Client: The target is a DUF3037 domain-containing protein from Burkholderiales: MTALPESSLRYDYAIVRVVPRVERGEFMNVGVIVLCGPANFLACSFEYNRDRLRALDPQLDMDMLDNSLNAFRSACVKGDNSNSRSLRNVFDFLVATRSAVLQVSPVHSGFSRQIDTVVESLMARFVRLP

The starting nanobody is: QVQLVESGGGLVQAGGSLRLSCAASGFTSSFRETWWYRQAPGKEREWVAAINSGGSSTWYADSVKGRFTISRDNAKNTVYLQMNSLKPEDTAVYYCNVVEFIPRRANREYWGQGTQVTVSA

Predicted starting complex, target first:
Amino acid sequence: MTALPESSLRYDYAIVRVVPRVERGEFMNVGVIVLCGPANFLACSFEYNRDRLRALDPQLDMDMLDNSLNAFRSACVKGDNSNSRSLRNVFDFLVATRSAVLQVSPVHSGFSRQIDTVVESLMARFVRLP
Amino acid sequence: QVQLVESGGGLVQAGGSLRLSCAASGFTSSFRETWWYRQAPGKEREWVAAINSGGSSTWYADSVKGRFTISRDNAKNTVYLQMNSLKPEDTAVYYCNVVEFIPRRANREYWGQGTQVTVSA
């Protein structure tokens, strides 16, 4: 059993957004990506409701969305995590995502004593409906 | 020790249904994503479906959308793949793949041994 560090560690995060029509500036938050170099931690999580997305834009290409999110998840999950620089490279690549339906928010920072709780905390705050 | 135990495969006629299970034990973190893959004879392994850690989001390959449903029961630590309207081209060995995110360690990837699904014409 490996204990997590008790001291606060700085993490970077961004919010993954579905943007059906860039010119309209409307979007829905659908996930988060979190990097904590000191903890050698890179993770993402997604959650969205297809009915809400269809309400936002009835013509949204759900297959393109699904494929884009799967590619994002695959790169995050299976990217090189052998050291903190490799994780930073994967994070930087993913947060620069600009596709037909996906954009990523600006990068923000926070602090946590338990990094393994951060993804769910951000999901609850920014992605899930209250 | 981490273990993934797949079950539910078998022989079924076209149009039939099967439910695959992937029972997981021995994990140290609850933040895990589960993916189903399949591999037909002479073909490369291909992705079929995925489910996030909480079970609220699911993804499917185009070839199975509308016919397959992935779900999870966190109380039983088990992920299911419900396969309906099966076709002969669904014949393959189906594999459960779990990725575990653990701070201060490389992401851990685990594969089950596979379960055979055979769909007869």
């Amino acid at each position: 059993m490996t204990a997590l560090p008790e001291s606060s560690l700085r993490y970077d995060y961004a919010i993954v957004r579905v943007v059906p029509r860039v010119e309209r500036g409307e979007f829905m938050n659908v996930g988060v990506i979190v990097l904590c170099g000191p903890a050698n931690f890179l993770a993402c999580s997604f959650e969205y409701n297809r009915d809400r997305l269809r309400a936002l834009d009835p013509q949204l290409d759900m297959d393109m969305l699904d494929n884009s999110l799967n590619a994002f998840r695959s790169a995050c999950v299976k990217g090189d995590n052998s050291n903190s620089r490799s994780l930073r490279n994967v994070f930087d690549f993913l947060v620069a995502t600009r596709s037909a339906v996906l954009q990523v928010s600006p990068v923000h920072s926070g602090f946590s004593r338990q990094i393994d709780t951060v993804v769910e905390s951000l999901m609850a705050r920014f992605v899930r409906l209250p | 020790q981490v273990q993934l135990v797949e079950s539910g495969g078998g022989l079924v006629q076209a149009g039939g249904s099967l439910r695959l299970s992937c029972a997981a034990s021995g994990f140290t973190s609850s933040f895990r994503e589960t993916w189903w893959y399949r591999q037909a004879p002479g073909k490369e392994r291909e992705w079929v479906a995925a489910i996030n850690s909480g079970g609220s989001s699911t993804w499917y390959a185009d070839s199975v959308k509308g016919r397959f449903t992935i779900s999870r029961d966190n109380a039983k630590n088990t992920v299911y793949l419900q396969m309906n309207s099966l076709k002969p081209e669904d014949t393959a060995v189906y594999y459960c793949n779990v990725v575990e995110f653990i701070p201060r360690r490389a992401n851990r990837e685990y594969w089950g041994q596979g379960t055979q699904v055979t769909v007869s014409a």

Consultant: Every structure and outcome here is a prediction, with no measurement behind it.

Client: Numbering each chain sequentially, what do V99L and F101R in the binder's CDR3 do?

Consultant: They are predicted to impair binding. Neither the start nor this variant has a reliable pose, so contacts cannot explain why. The start remains our reference, the best design so far.

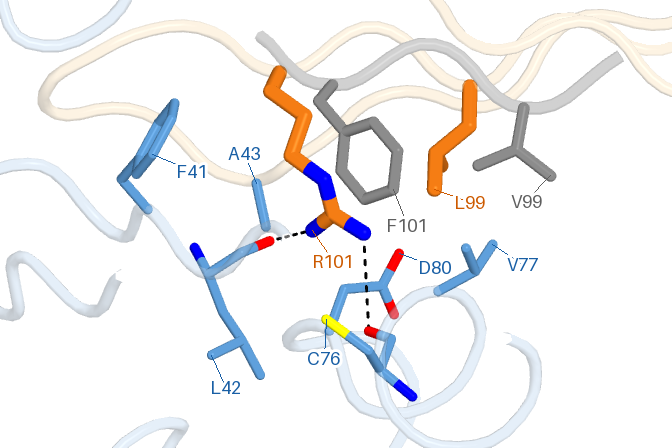
V99L and F101R near target F41, L42 and V77, with old side chains gray, new ones orange and target residues blue. Each close-up shows one of several predicted models, with close polar atoms joined by dashes; only those that persist from model to model count as bonds in the text.

Client: What about R104M, R105L and E109Y, also in CDR3?

Consultant: This variant scores below the reference. Three charged side chains become greasier ones, but the binder's placement stays uncertain, leaving no structural explanation.

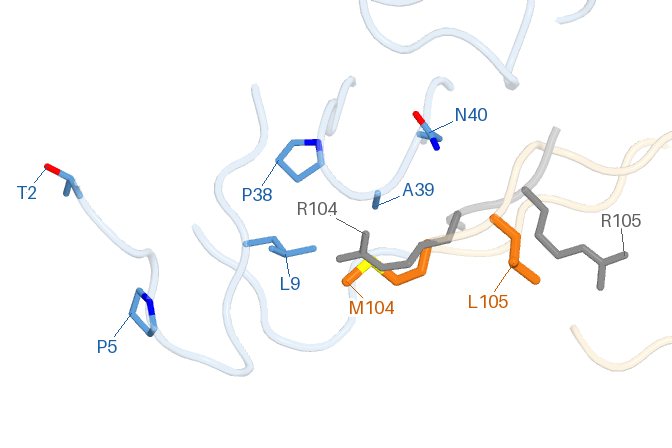
R104M and R105L near target P38, A39 and N40.

Client: And G54R in CDR2?

Consultant: Predicted affinity rises sharply, and this becomes the reference. The binder now has a well-defined pose, with R54 forming salt bridges to target E47 and E120. It also lies against target R128, a like charge that the two acids may offset. Glycine has no side chain to offer these partners, so the new charge pairing plausibly anchors the loop.

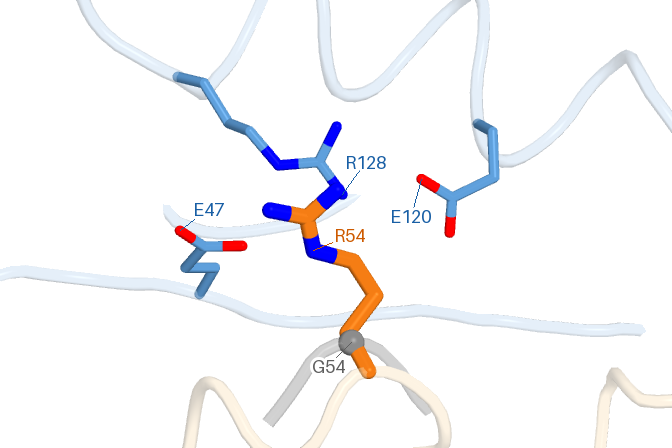
G54R with target E47, E120 and R128.

Client: With R54 in place, what comes of N52K in CDR2 and N97L in CDR3?

Consultant: A large predicted loss. In the reference, binder N52 hydrogen bonds to the backbone of target F46, and binder N97 to target K78. Lysine may be too long for the first bond, and leucine cannot make the second. The variant has no dependable pose, and either mutation could be responsible.

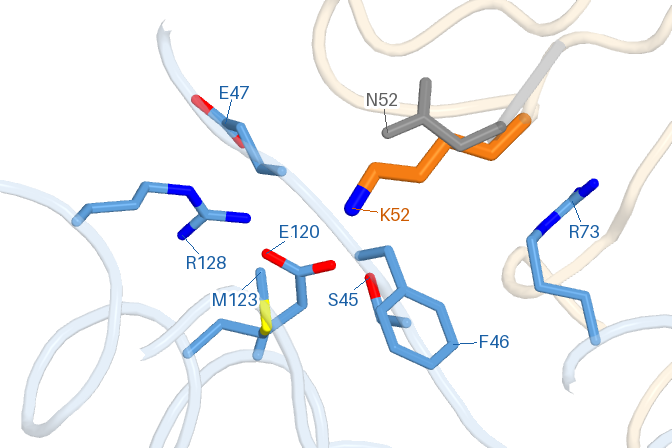
N52K laid onto the reference pose, near target F46 and E47.

Client: How do I51L, S57Y and F101L fare?

Consultant: They score far below the reference. Beforehand, binder I51 only grazes target R73, binder S57 hydrogen bonds to the backbone of target F46, and binder F101 rests on target L42, A43 and V77. Afterwards the pose is uncertain. Crowding at 57 or loss of the ring at 101 could each account for that.

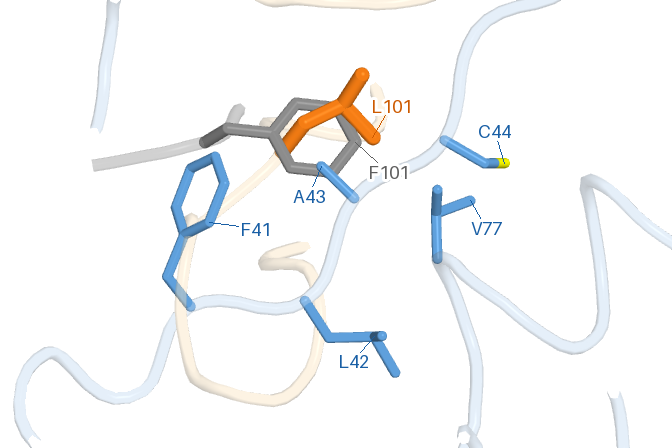
F101L laid onto the reference pose, near target L42, A43 and V77.

Client: What about S56T with N107L?

Consultant: Predicted affinity falls steeply. Binder S56 touches and hydrogen bonds to target E47. Binder N107 bonds to the backbone of target L42 and, through its own backbone, to target N81. Leucine lacks asparagine's polar amide and threonine adds a branch, but the variant cannot be placed reliably enough to say which matters.

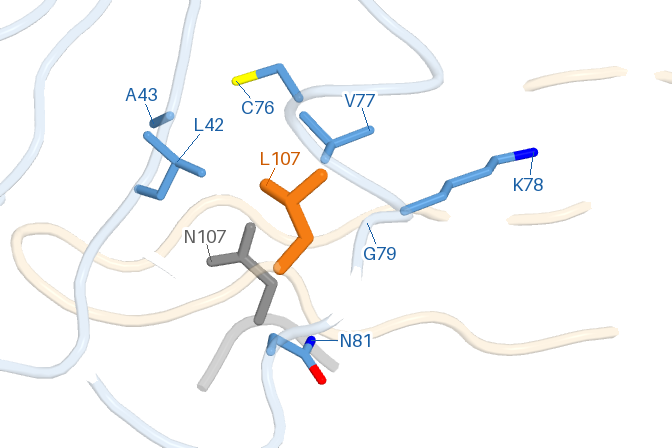
N107L laid onto the reference pose, near target L42, A43 and N81.

Client: And N107L paired with I51V?

Consultant: This pair is predicted to impair binding severely, again leaving no trustworthy pose. Binder I51 has little contact to lose, so suspicion falls on the shared N107L and its missing amide, although that mutation never appears alone.

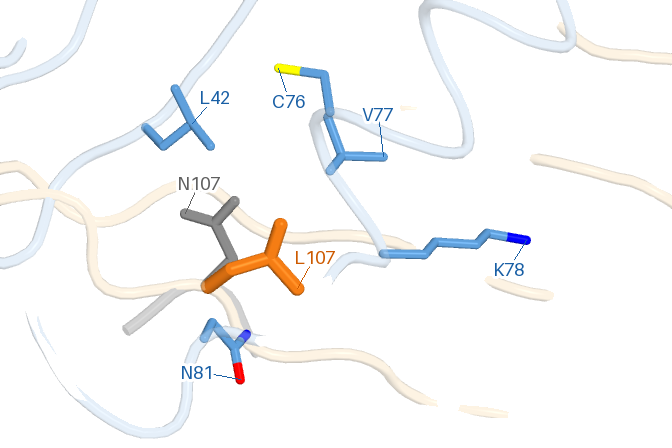
N107L laid onto the reference pose, near target L42, V77 and N81.

Client: What happens with E33Y in CDR1, plus F101W and N107G?

Consultant: The variant scores far below the reference. Tyrosine removes the charge behind binder E33's salt bridge to target R73, tryptophan may overfill the site of binder F101, and glycine strips away the amide at 107. With no settled pose, these effects cannot be separated.

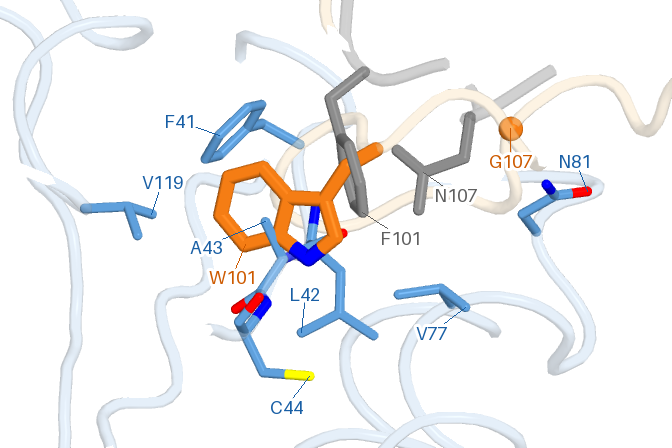
F101W and N107G laid onto the reference pose, near target L42, V77 and N81.

Client: How about E33N, T58V and V99A?

Consultant: They bring a large predicted loss. Asparagine cannot keep the salt bridge to target R73, and alanine shortens binder V99, which sits against target V77 and K78. Binder T58 only brushes target R50, so it seems a less likely cause, but the variant's pose is unresolved. The reference still carries only G54R.

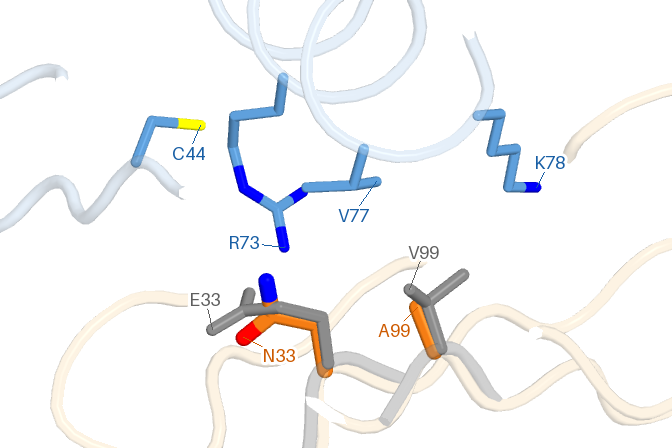
E33N and V99A laid onto the reference pose, near target R73, V77 and K78.

Client: What do F31I, E33D and P103V do?

Consultant: They are predicted to improve binding, and all three join the reference. Binder D33 keeps the salt bridge to target R73 and also packs against it. Binder V103 retains proline's contacts with target I115 and D116 and adds target F41. At binder position 31, phenylalanine's packing against target A43 and V119 gives way to a glancing contact with target D116.

Elsewhere, binder R54 loses its bridge to target E120, and binder N107 its bond to target N81. The added packing may outweigh these losses, though no single mutation can take the credit.

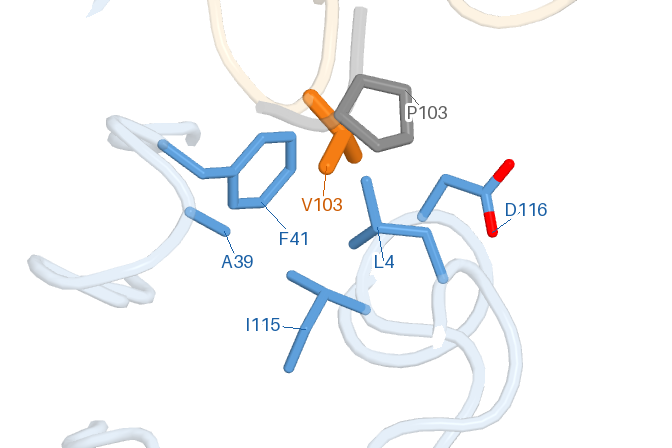
P103V with target F41, I115 and D116.

Client: And S56L with N97E?

Consultant: Predicted affinity rises, making this the reference. Binder L56 still lies against target E47, without serine's hydrogen bond, while binder N52 gains a bond to that glutamate. Binder position 97 trades a hydrogen bond with target K78 for a salt bridge with target R73.

Binder V103 also reaches target A39, and the backbone of binder R105 bonds to target N81, while binder W35, Y37 and V99 lose contact with target K78. An acid facing the target's arginine is a plausible benefit, but the two mutations are only seen together.

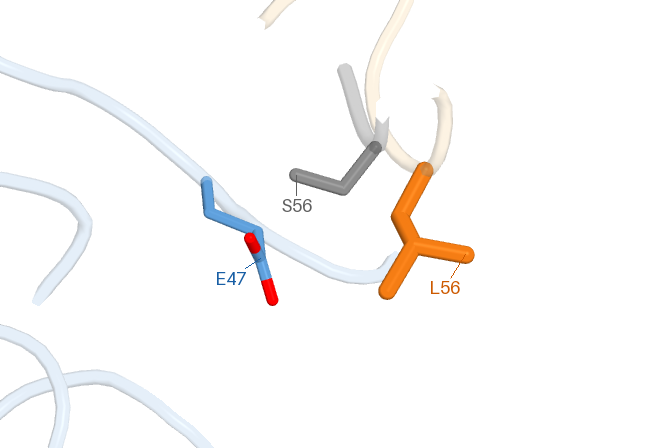
S56L beside target E47.

Client: What does S57L do by itself?

Consultant: Predicted affinity drops sharply. In the current reference, binder S57 hydrogen bonds to the backbone of target Y48. Leucine packs against target F46 and Y48 instead. Meanwhile binder W59 loses its packing with target F46 and its bond to target Y48, and binder N52 loses its bond to target E47. The bulkier side chain seems to make its contacts at its neighbors' expense.

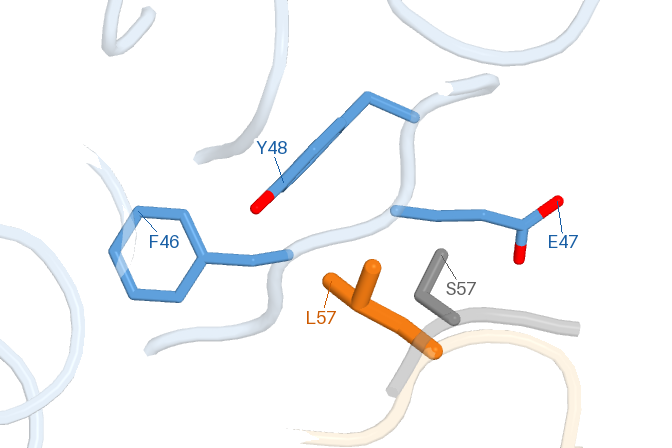
S57L with target F46, E47 and Y48.

Client: How about I31Y and F101L?

Consultant: Together they are predicted to impair binding greatly. Binder I31 now rests against target V119 and E120, and binder F101 against target F41, L42, A43, C44, C76 and V77. The variant has no reliable pose. Leucine may cover that broad patch poorly, which fits the earlier variant containing F101L, but tyrosine could contribute too.

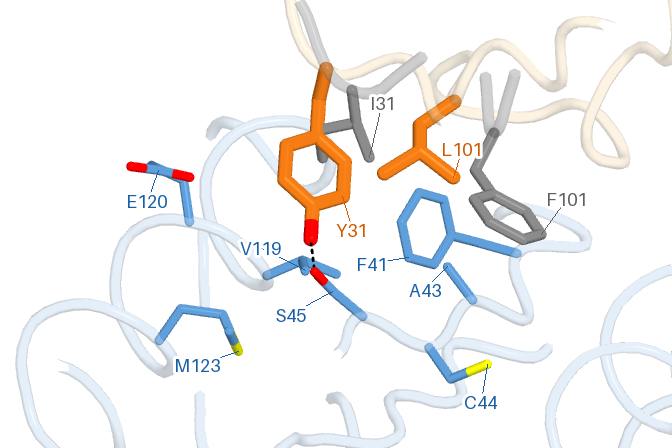
I31Y and F101L near target F41, A43, V119 and E120.

Client: What comes of S30A with S57D?

Consultant: A large predicted loss. Binder S30 hardly meets target E120, so S57D is the likelier cause. It replaces the hydroxyl that bonds to the target's backbone with a negative charge near target E47. This remains an inference, since the variant's placement is uncertain.

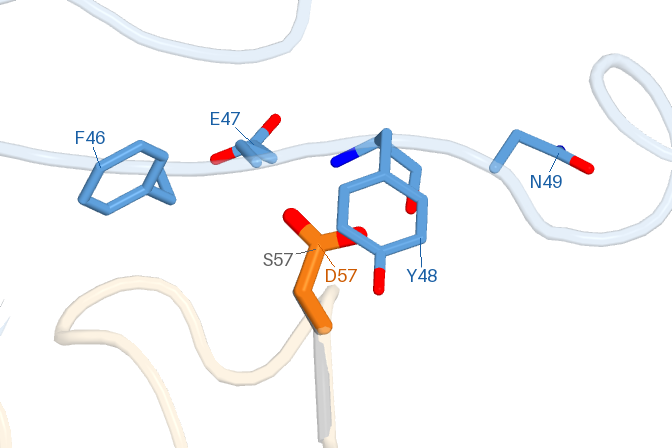
S57D laid onto the reference pose, near target F46, E47 and Y48.

Client: And V99I?

Consultant: It scores below the reference. Isoleucine touches target V77 just as valine does, but binder R105 loses its backbone bond to target N81, and binder R108 loses its contacts with target G79 and N81. The extra methyl group may nudge the rest of CDR3 out of position.

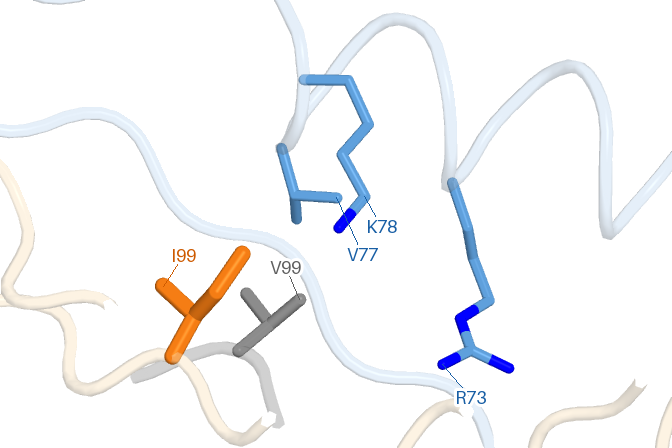
V99I with target R73, V77 and K78.

Client: Which design is best overall?

Consultant: The one carrying F31I, E33D, G54R, S56L, N97E and P103V. It scores far above the start and has a confidently modelled interface.

Its sequence is: QVQLVESGGGLVQAGGSLRLSCAASGFTSSIRDTWWYRQAPGKEREWVAAINSRGLSTWYADSVKGRFTISRDNAKNTVYLQMNSLKPEDTAVYYCEVVEFIVRRANREYWGQGTQVTVSA

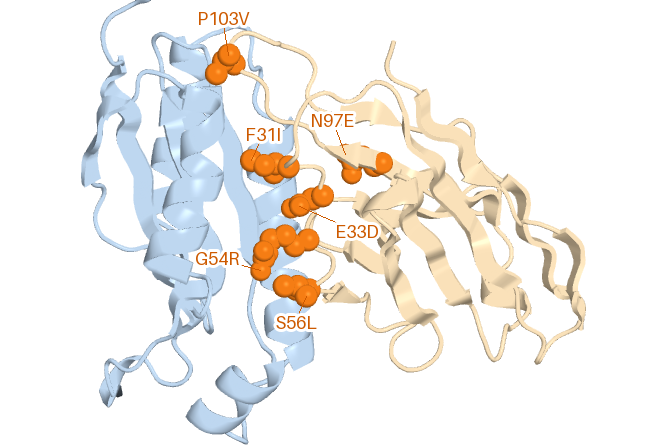
The final complex, with the target pale blue, the binder pale orange and side chains that differ from the start as orange spheres.

Client: So what does this target want from a binder?

Consultant: The predictions favor complementary charges alongside closely fitted packing. Arginine at binder 54, facing target E47, has the clearest support, as the only mutation to give a predicted gain alone. Acids at binder 33 and 97 appear to suit target R73, with E97 holding the final salt bridge.

For packing, they favor phenylalanine at binder 101 and valines at 99 and 103, covering the patch around target F41 and V77. Binder W59 lies against target F46 and Y48, with small polar residues at binder 52 and 57 bonding to the backbone there. Binder R108 fastens CDR3 to the target's backbone, and framework K65 pairs with target D63 and D66, though neither is varied.

The predictions argue against bulk or negative charge at binder 57 and against enlarging 99. Less directly, because those mutations come in combination, they disfavor removing the acid at binder 33 or replacing binder N52, F101 or N107.